User: What is the starting design, and how does it sit on its target?

The target, the hydrogenase assembly protein HupF from Ktedonobacterales: MSKQQCHRNDEHCITCSDEAWPGRILTIDSEAGLAIVQAEQADEEAEVDITLLDQIEPGTQVLVHGGVAISTLEDVLE

The starting antibody Fv: VH: EVQLVQSGAEVKKPGSSVKVSCKASGYTVSNYETHWVRQAPGQSLEWIGYIFAFLGLIDYNQKFKNRATLTVDNPTNTAYMELSSLRSEDTAFYYCVNERNLIKYWGQGTLVTVSS VL: DIQLTQSPSTLSASVGDRVTITCRASESLSSSEYSLITWFQQKPGKAPKLLMYALSKLGSGVPSRFSGSGSGTEFTLTISSLQPDDFATYYCQQNRNSRWSFGQGTKVEVK

Co-folded model of the target and the binder:
């Protein structure tokens, strides 16, 4: 398993950054309102709050900020 | 409706280059991953690489890294794959593939034949 | 990179048979990565067609006799009752970090 999970103290980690980052949803836990999201720009994944978004599925590309999926990438680019 | 229309078949001599086009409709090509896959006649599928132009992401199968070039032209909504230093083993159908939410949409394929 | 090996390479079957195709990954996938497992169907002279995605979800217009499952290193495509339209070559695929790999294919042919 080569997939990296970001730790709070790792300042070089994209998924821990204060900046928004693009990612792809891998799995969804609808009951918890959480998803595992793979970063598009690094070999990293993180657990992300998806409660702001409707009707997302595995493979949906999202913009993540502060541990929250704030938009689909499609909505941002449109 | 997503459609990918590729350029027509090509016959090339060894040592030359080929550039295959993939015109997208129904979506903006730079906003999604475009992958390139080839298949020699009677053989299996082989991944060449991908481009996600909006994010500036490009990656290649190591086998093709020094010979393949992937680009996108936004005004024409067209993706391109260029393969240089062609040899007979490069004879194959070349496909562009758009990926949206893990769903893959394939172009019709472009036959590239490399022969003397 | 992950290598995928399919078995069998060729499978002879009759209409009505239950068919199982296996795709084995060179390293174990985590449960979050199962969503990256995809299956394609290809007939001679045509581009591959999406059959299954996200491990077990049917592609558009794909009949329910197709199902996908698996975990760890081993993933399967099952056709519960083979139909004449199902004689084709099947490929598994994974896309960890958008780097694709394909199995070598399984040809399902008339017995």
């Amino acid at each position: 398993m080569s997939k990296q999970q970001c730790h709070r103290n790792d300042e070089h980690c994209i998924t821990c950054s204060d900046e928004a980052w693009p990612g792809r949803i891998l799995t969804i836990d609808s009951e918890a309102g959480l998803a595992i999201v793979q970063a598009e720009q690094a070999d990293e994944e993180a657990e992300v709050d998806i409660t702001l978004l409707d009707q997302i599925e595995p493979g949906t590309q999202v913009l993540v900020h502060g541990g929250v999926a704030i938009s689909t990438l499609e909505d941002v680019l449109e | 409706e997503v459609q990918l229309v590729q350029s027509g078949a090509e016959v090339k001599k060894p040592g030359s280059s080929v550039k295959v086009s993939c015109k997208a409709s129904g979506y903006t090509v730079s906003n999604y991953e475009t992958h390139w896959v080839r298949q020699a006649p009677g053989q299996s599928l082989e991944w060449i690489g991908y481009i996600f132009a909006f994010l500036g992401l490009i990656d290649y199968n190591q086998k093709f890294k020094n010979r393949a070039t992937l680009t996108v032209d936004n005004p024409t909504n067209t993706a391109y794959m260029e393969l240089s230093s062609l040899r007979s083993e490069d004879t194959a159908f070349y496909y562009c593939v758009n990926e949206r939410n893990l769903i893959k949409y394939w172009g019709q394929g472009t036959l590239v034949t490399v022969s003397s | 990179d992950i290598q995928l090996t399919q078995s069998p390479s060729t499978l002879s079957a009759s209409v009505g048979d239950r068919v199982t195709i296996t795709c084995r990954a060179s390293e174990s996938l985590s449960s979050s990565e199962y969503s990256l497992i995809t299956w394609f169907q290809q007939k001679p002279g045509k581009a591959p067609k999406l059959l299954m995605y996200a491990l077990s979800k049917l592609g558009s217009g794909v009949p329910s006799r197709f199902s996908g499952s698996g975990s760890g290193t081993e993933f399967t495509l099952t056709i519960s009752s083979l139909q004449p339209d199902d004689f084709a070559t099947y490929y598994c695929q994974q896309n960890r970090n958008s780097r694709w790999s394909f199995g070598q294919g399984t040809k399902v042919e008339v017995k």

Reply: Structures and binding effects here are all computed, not measured, and may be mistaken. HC and LC mark the antibody's heavy and light chains, each numbered sequentially; residues without a prefix are the target's.

HC F52 and HC F54 rest against L73 and L77 on a helix, beside a salt bridge from HC R100 to E74. HC E33 and HC E99 pair with R24 on a strand. LC S32 and LC L36 cover L26, while LC N97 hydrogen-bonds to K3, Q38 and D43.

User: HC R100 pairs with E74, and HC N101 lies against G59. Does HC R100→Y + HC N101→L hurt predicted binding?

Reply: Yes, badly. The mutant has no reliable placement on the target. Losing a charge pair and a polar side chain together may be responsible.

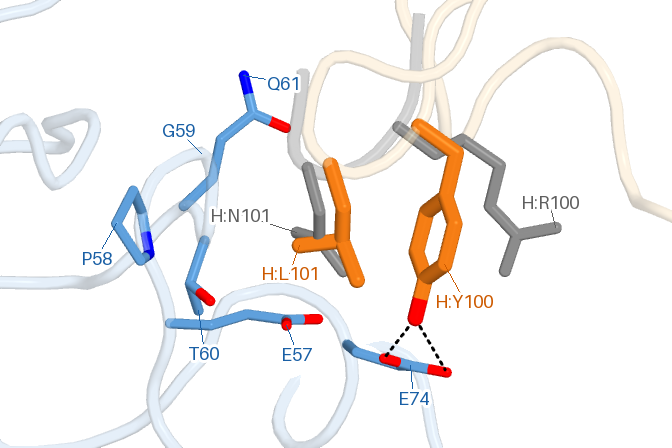
HC R100→Y + HC N101→L near G59 and E74, with old side chains gray, new ones orange and target residues blue. Here and below, any dashes link polar atoms that lie close in one sampled model; the text goes by what most predictions agree on, which may be fewer bonds.

User: HC F52 touches L73, and HC N101 touches G59. Is the target predicted to be bound less tightly after HC F52→H + HC N101→D?

Reply: Yes, less tightly, and the pose is uncertain. Histidine is a more polar partner for leucine, and aspartate may be unwelcome on an acidic target.

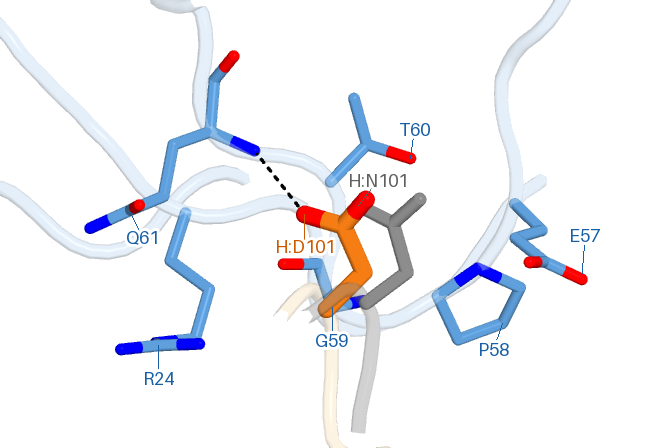
HC N101→D near G59, T60 and Q61.

User: Is HC F52→Y + HC L55→S + LC S35→K neutral in the predictions? The old residues meet L73, P22 and E40, and the L26 backbone, respectively.

Reply: No, it is strongly detrimental, leaving no dependable pose. Two hydrophobic side chains become more polar and a small hydrogen-bonding one becomes long; any of these could matter.

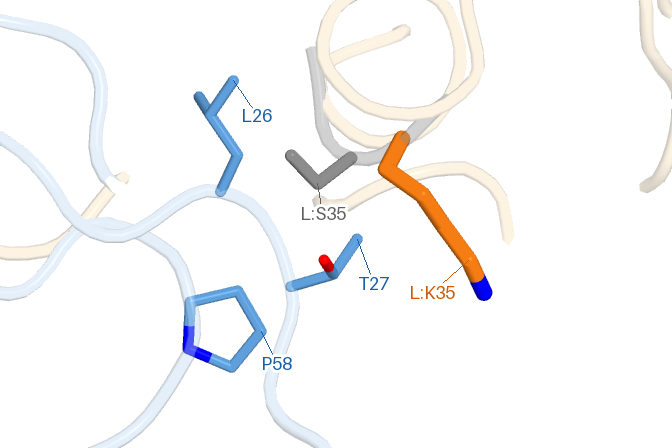
LC S35→K near L26 and T27, overlaid on the earlier design's pose.

User: HC F52 and HC F54 cover L73 and L77. Does HC F52→L + HC F54→L hurt modelled binding?

Reply: Yes, severely, and no trustworthy pose emerges. Leucine keeps the hydrophobicity, so the helix probably needs the breadth of at least one ring.

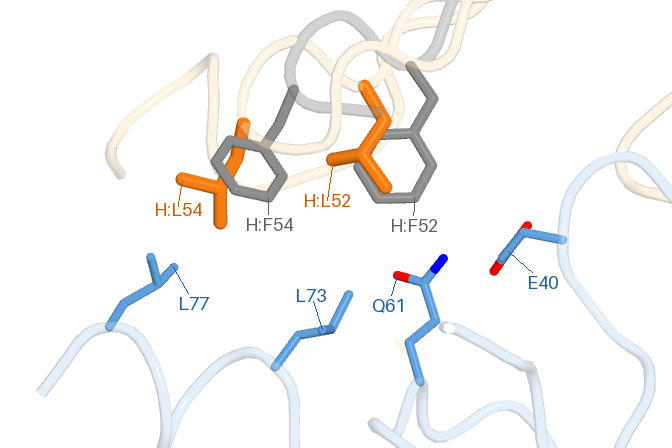
HC F52→L + HC F54→L near L73 and L77.

User: HC L57 lies against E40 and Q41, and LC K57 grazes E57 and P58. Should we expect a looser hold after HC L57→F + LC K57→I?

Reply: No, a tighter one is predicted, and this mutant becomes the incumbent. HC F57 keeps both contacts and adds P22, while LC I57 makes no lasting contact. HC E33 gains a hydrogen bond to Q61, and LC N97 loses its bond to D43. A ring against proline plausibly helps, though the two mutations are not separated.

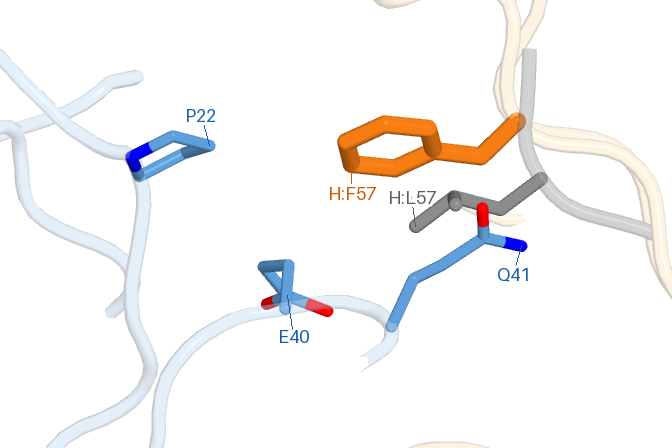
HC L57→F beside P22, E40 and Q41.

User: Is HC F54→Y + HC R100→S + LC S35→T computed to be neutral? These positions contact L77, E74 and L26, respectively.

Reply: No, it is predicted to bind worse than the incumbent. HC Y54 and LC T35 preserve the old contacts, but HC S100 cannot reach E74, and HC L102 leaves P58. Losing the arginine is the likeliest cause.

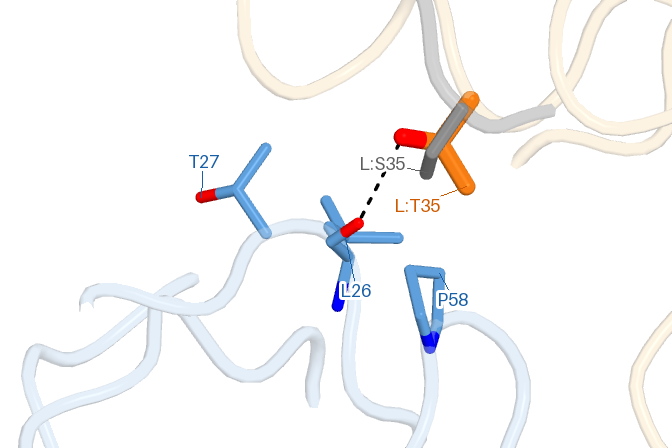
LC S35→T beside L26, T27 and P58.

User: HC Y32 hydrogen-bonds to E74 and E78, HC L55 touches P22, and HC I58 brushes Q41. Does HC Y32→F + HC L55→N + HC I58→V hurt predicted binding?

Reply: Yes, greatly, and the placement becomes unreliable. Phenylalanine lacks the hydroxyl for those glutamates, and asparagine is probably poor cover for proline.

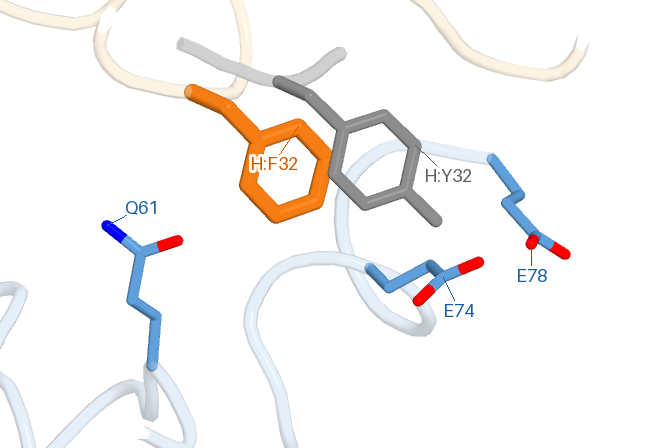
HC Y32→F near E74 and E78.

User: Is a weaker hold predicted after HC R100→S + LC N97→G + LC S98→L? HC R100 pairs with E74, LC N97 bonds to Q38 through backbone, and LC S98 skims R24 and E40.

Reply: Yes, the predicted hold is much weaker. LC L98 gains packing and a backbone bond with E40, and LC R96 pairs with D43. But both HC S100 and HC Y32 let go of E74, and LC G97 only grazes Q38. Those losses seem to outweigh the gains.

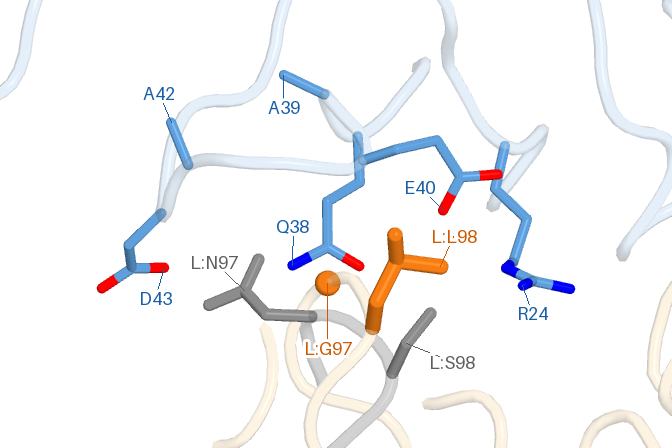
LC N97→G + LC S98→L near Q38, A39 and E40.

User: HC I58 brushes Q41, HC R100 pairs with E74, and HC N101 lies against G59 and T60. Is HC I58→Q + HC R100→H + HC N101→H neutral for modelled binding?

Reply: No, it is detrimental. HC Q58 stays marginal, and HC H101 keeps its packing and adds a backbone hydrogen bond with R24. HC H100, shorter and mostly uncharged, loses E74, which may explain the drop.

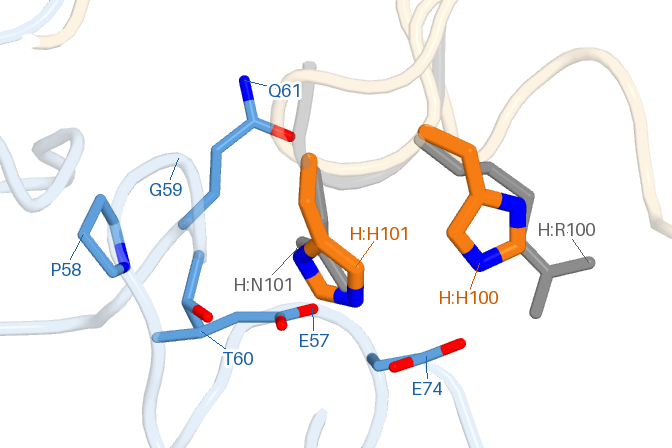
HC R100→H + HC N101→H near G59, T60 and E74.

User: HC F57 covers P22, E40 and Q41, HC I103 has no regular contact, and LC S32 touches L26 and I36 and bonds to E45. Does HC F57→L + HC I103→L + LC S32→T hurt predicted binding?

Reply: No, it is essentially unchanged, and the incumbent stays. HC L57 loses P22, HC L103 remains out of contact, and LC T32 keeps its packing without the E45 bond. New contacts elsewhere, including LC L36 with P58, may compensate. The ring at HC 57 thus looks dispensable here.

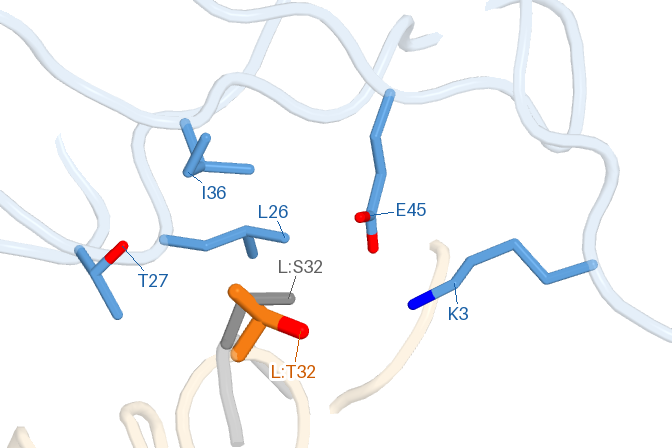
LC S32→T beside L26, I36 and E45.

User: With those same incumbent contacts at HC F57 and LC S32, is the target expected to be held less tightly after HC F57→L + LC S32→I?

Reply: Yes, far less tightly in the prediction, with no settled pose. The previous mutant tolerates HC L57, so suspicion falls on LC I32, bulkier than serine or threonine and lacking their hydroxyl. HC 103 also differs, so the comparison is imperfect.

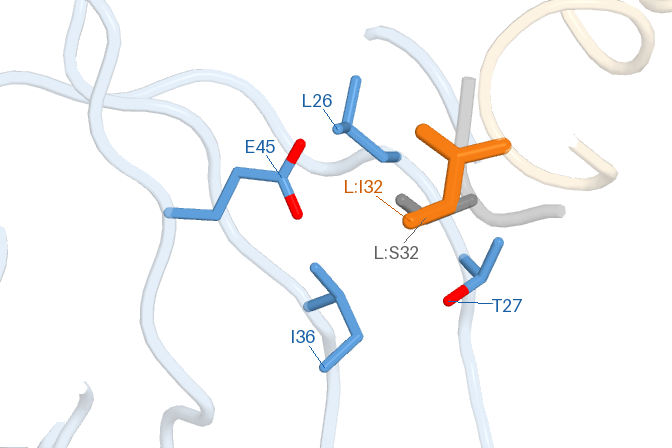
LC S32→I near L26, I36 and E45.

User: HC F52 rests on L73, and HC D59 just reaches Q41. Is HC F52→L + HC D59→N predicted to be neutral?

Reply: No, it weakens predicted binding. HC L52 loses L73 and merely grazes Q61, while HC N59 stays marginal. This again suggests that L73 needs phenylalanine's broad nonpolar face.

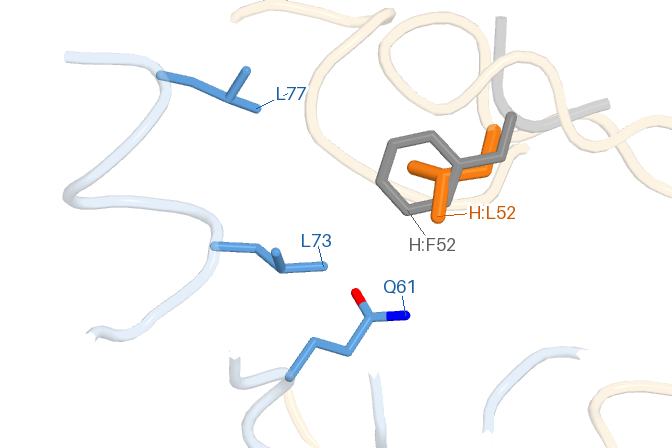
HC F52→L near Q61, L73 and L77.

User: HC E33 pairs with R24 and bonds to Q61, though it is near the like-charged E40. HC Y50 bonds to Q41, and HC F57 covers P22, E40 and Q41. Does HC E33→Q + HC Y50→L + HC F57→N hurt computed binding?

Reply: Yes, heavily. HC Q33 bonds to E40 but gives up R24 and Q61, HC L50 loses Q41, and HC N57 keeps only glancing contacts. Relieving the repulsion apparently cannot repay so many losses.

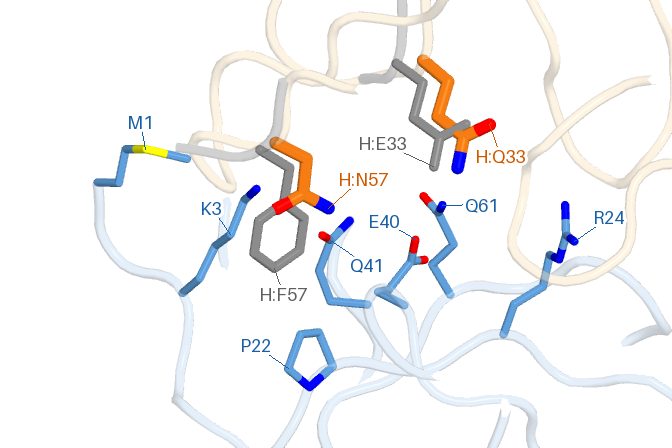
HC E33→Q + HC F57→N near P22, R24, E40 and Q41.

User: LC S31 grazes T27, LC Y34 has no lasting contact, and LC R96 grazes Q38. Is looser binding predicted after LC S31→Y + LC Y34→D + LC R96→Y?

Reply: No, tighter binding is predicted, making this the incumbent. LC Y96 hydrogen-bonds to D43, while LC Y31 and LC D34 make no consistent contact. HC N31 and HC N101 gain bonds to the backbones of L77 and Q61, though a few other contacts lapse. The D43 bond may contribute, but no mutation is isolated.

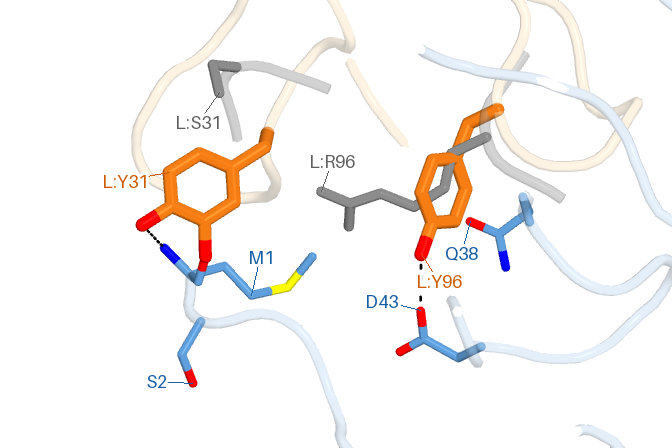
LC S31→Y + LC R96→Y, with Q38 and D43 shown.

User: LC A54 skims P58 and LC N95 skims R24. LC N97 lies against Q38 and bonds to the backbones of A39, Q41 and A42. Is LC A54→P + LC N95→K + LC N97→D neutral in the model?

Reply: No, it is very detrimental, and the pose is unresolved. Aspartate cannot donate hydrogen bonds as asparagine does. Lysine near R24, or a proline-stiffened loop, could add to the harm.

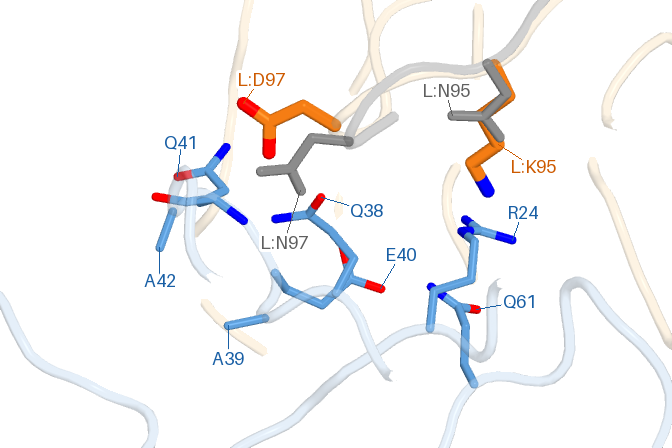
LC N95→K + LC N97→D near R24, Q38 and A39, overlaid on the earlier design's pose.

User: HC F57 covers P22, E40 and Q41, LC Y96 bonds to D43, and LC N97 holds the backbone around Q41. Does HC F57→Y + LC Y96→F + LC N97→D hurt predicted binding?

Reply: Yes, sharply, with no credible pose. The hydroxyl that meets D43 is gone, and LC D97 again brings negative charge to an acidic loop. Its recurrence is suggestive but does not prove it the cause.

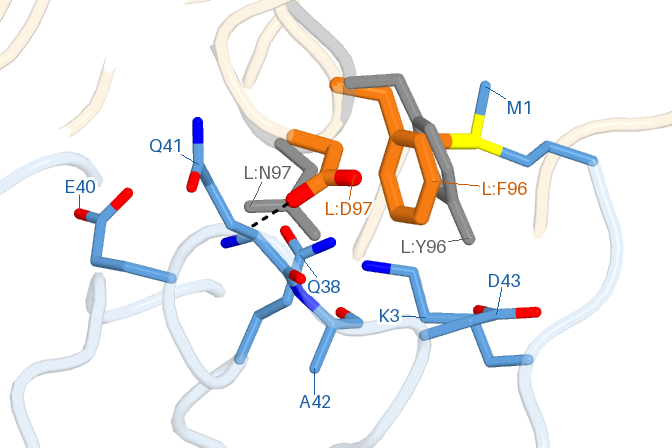
LC Y96→F + LC N97→D near Q38, Q41 and D43.

User: HC D59 just reaches Q41, while HC K104 and LC G59 have no regular contact. Should we expect weaker binding after HC D59→T + HC K104→D + LC G59→A?

Reply: No, predicted binding is stronger, and this mutant takes over as incumbent. HC T59 hydrogen-bonds to Q41, the other two stay out of contact, and LC I57 settles against E57. A neutral hydroxyl near the acidic loop plausibly helps. HC N31 loses its bond to L77 and HC R100 its salt bridge, so that pairing is evidently not essential in this setting.

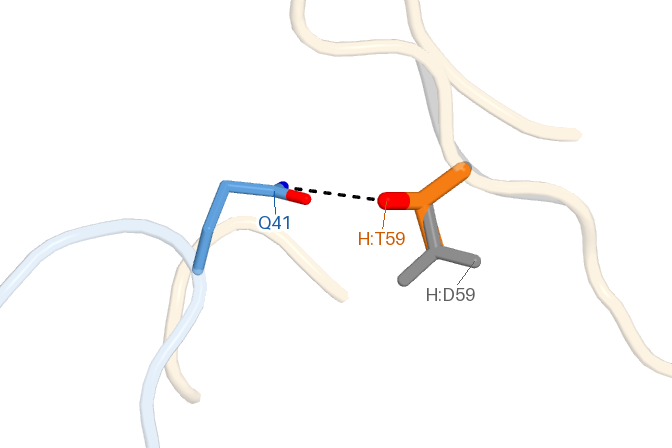
HC D59→T beside Q41.

User: Which design is best overall, and what does this target want?

Reply: This last incumbent is predicted to bind far better than the start, with moderate confidence in its interface. It carries HC L57→F + HC D59→T + HC K104→D + LC S31→Y + LC Y34→D + LC K57→I + LC G59→A + LC R96→Y.

Its sequence: VH: EVQLVQSGAEVKKPGSSVKVSCKASGYTVSNYETHWVRQAPGQSLEWIGYIFAFLGFITYNQKFKNRATLTVDNPTNTAYMELSSLRSEDTAFYYCVNERNLIDYWGQGTLVTVSS VL: DIQLTQSPSTLSASVGDRVTITCRASESLSYSEDSLITWFQQKPGKAPKLLMYALSILASGVPSRFSGSGSGTEFTLTISSLQPDDFATYYCQQNYNSRWSFGQGTKVEVK

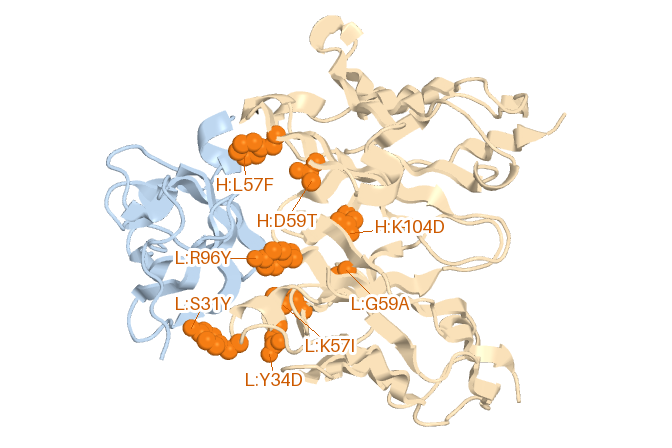
The whole final complex, with the target pale blue, the binder pale orange and side chains that differ from the start as orange spheres.

The predictions favor phenylalanines at HC 52 and HC 54 against L73 and L77, and hydrophobic side chains at HC 55 and HC 57 over P22 and E40. R24 suits the carboxylates of HC E33 and HC E99. The acidic regions favor neutral hydrogen-bond donors: HC Y32 for E74, HC Y50 and HC T59 for Q41, LC Y96 for D43, and LC N97 for the nearby backbone. Beside L26, small hydroxyl-bearing residues suit LC 32 and LC 35.

Since the mutations come in groups, these preferences are inferences. The predictions argue against bulk at those two small positions, aspartate or glycine at LC 97, and polar replacements for the hydrophobic contacts. They also favor keeping HC R100: every mutant replacing it fares worse, even though the best design lacks its salt bridge.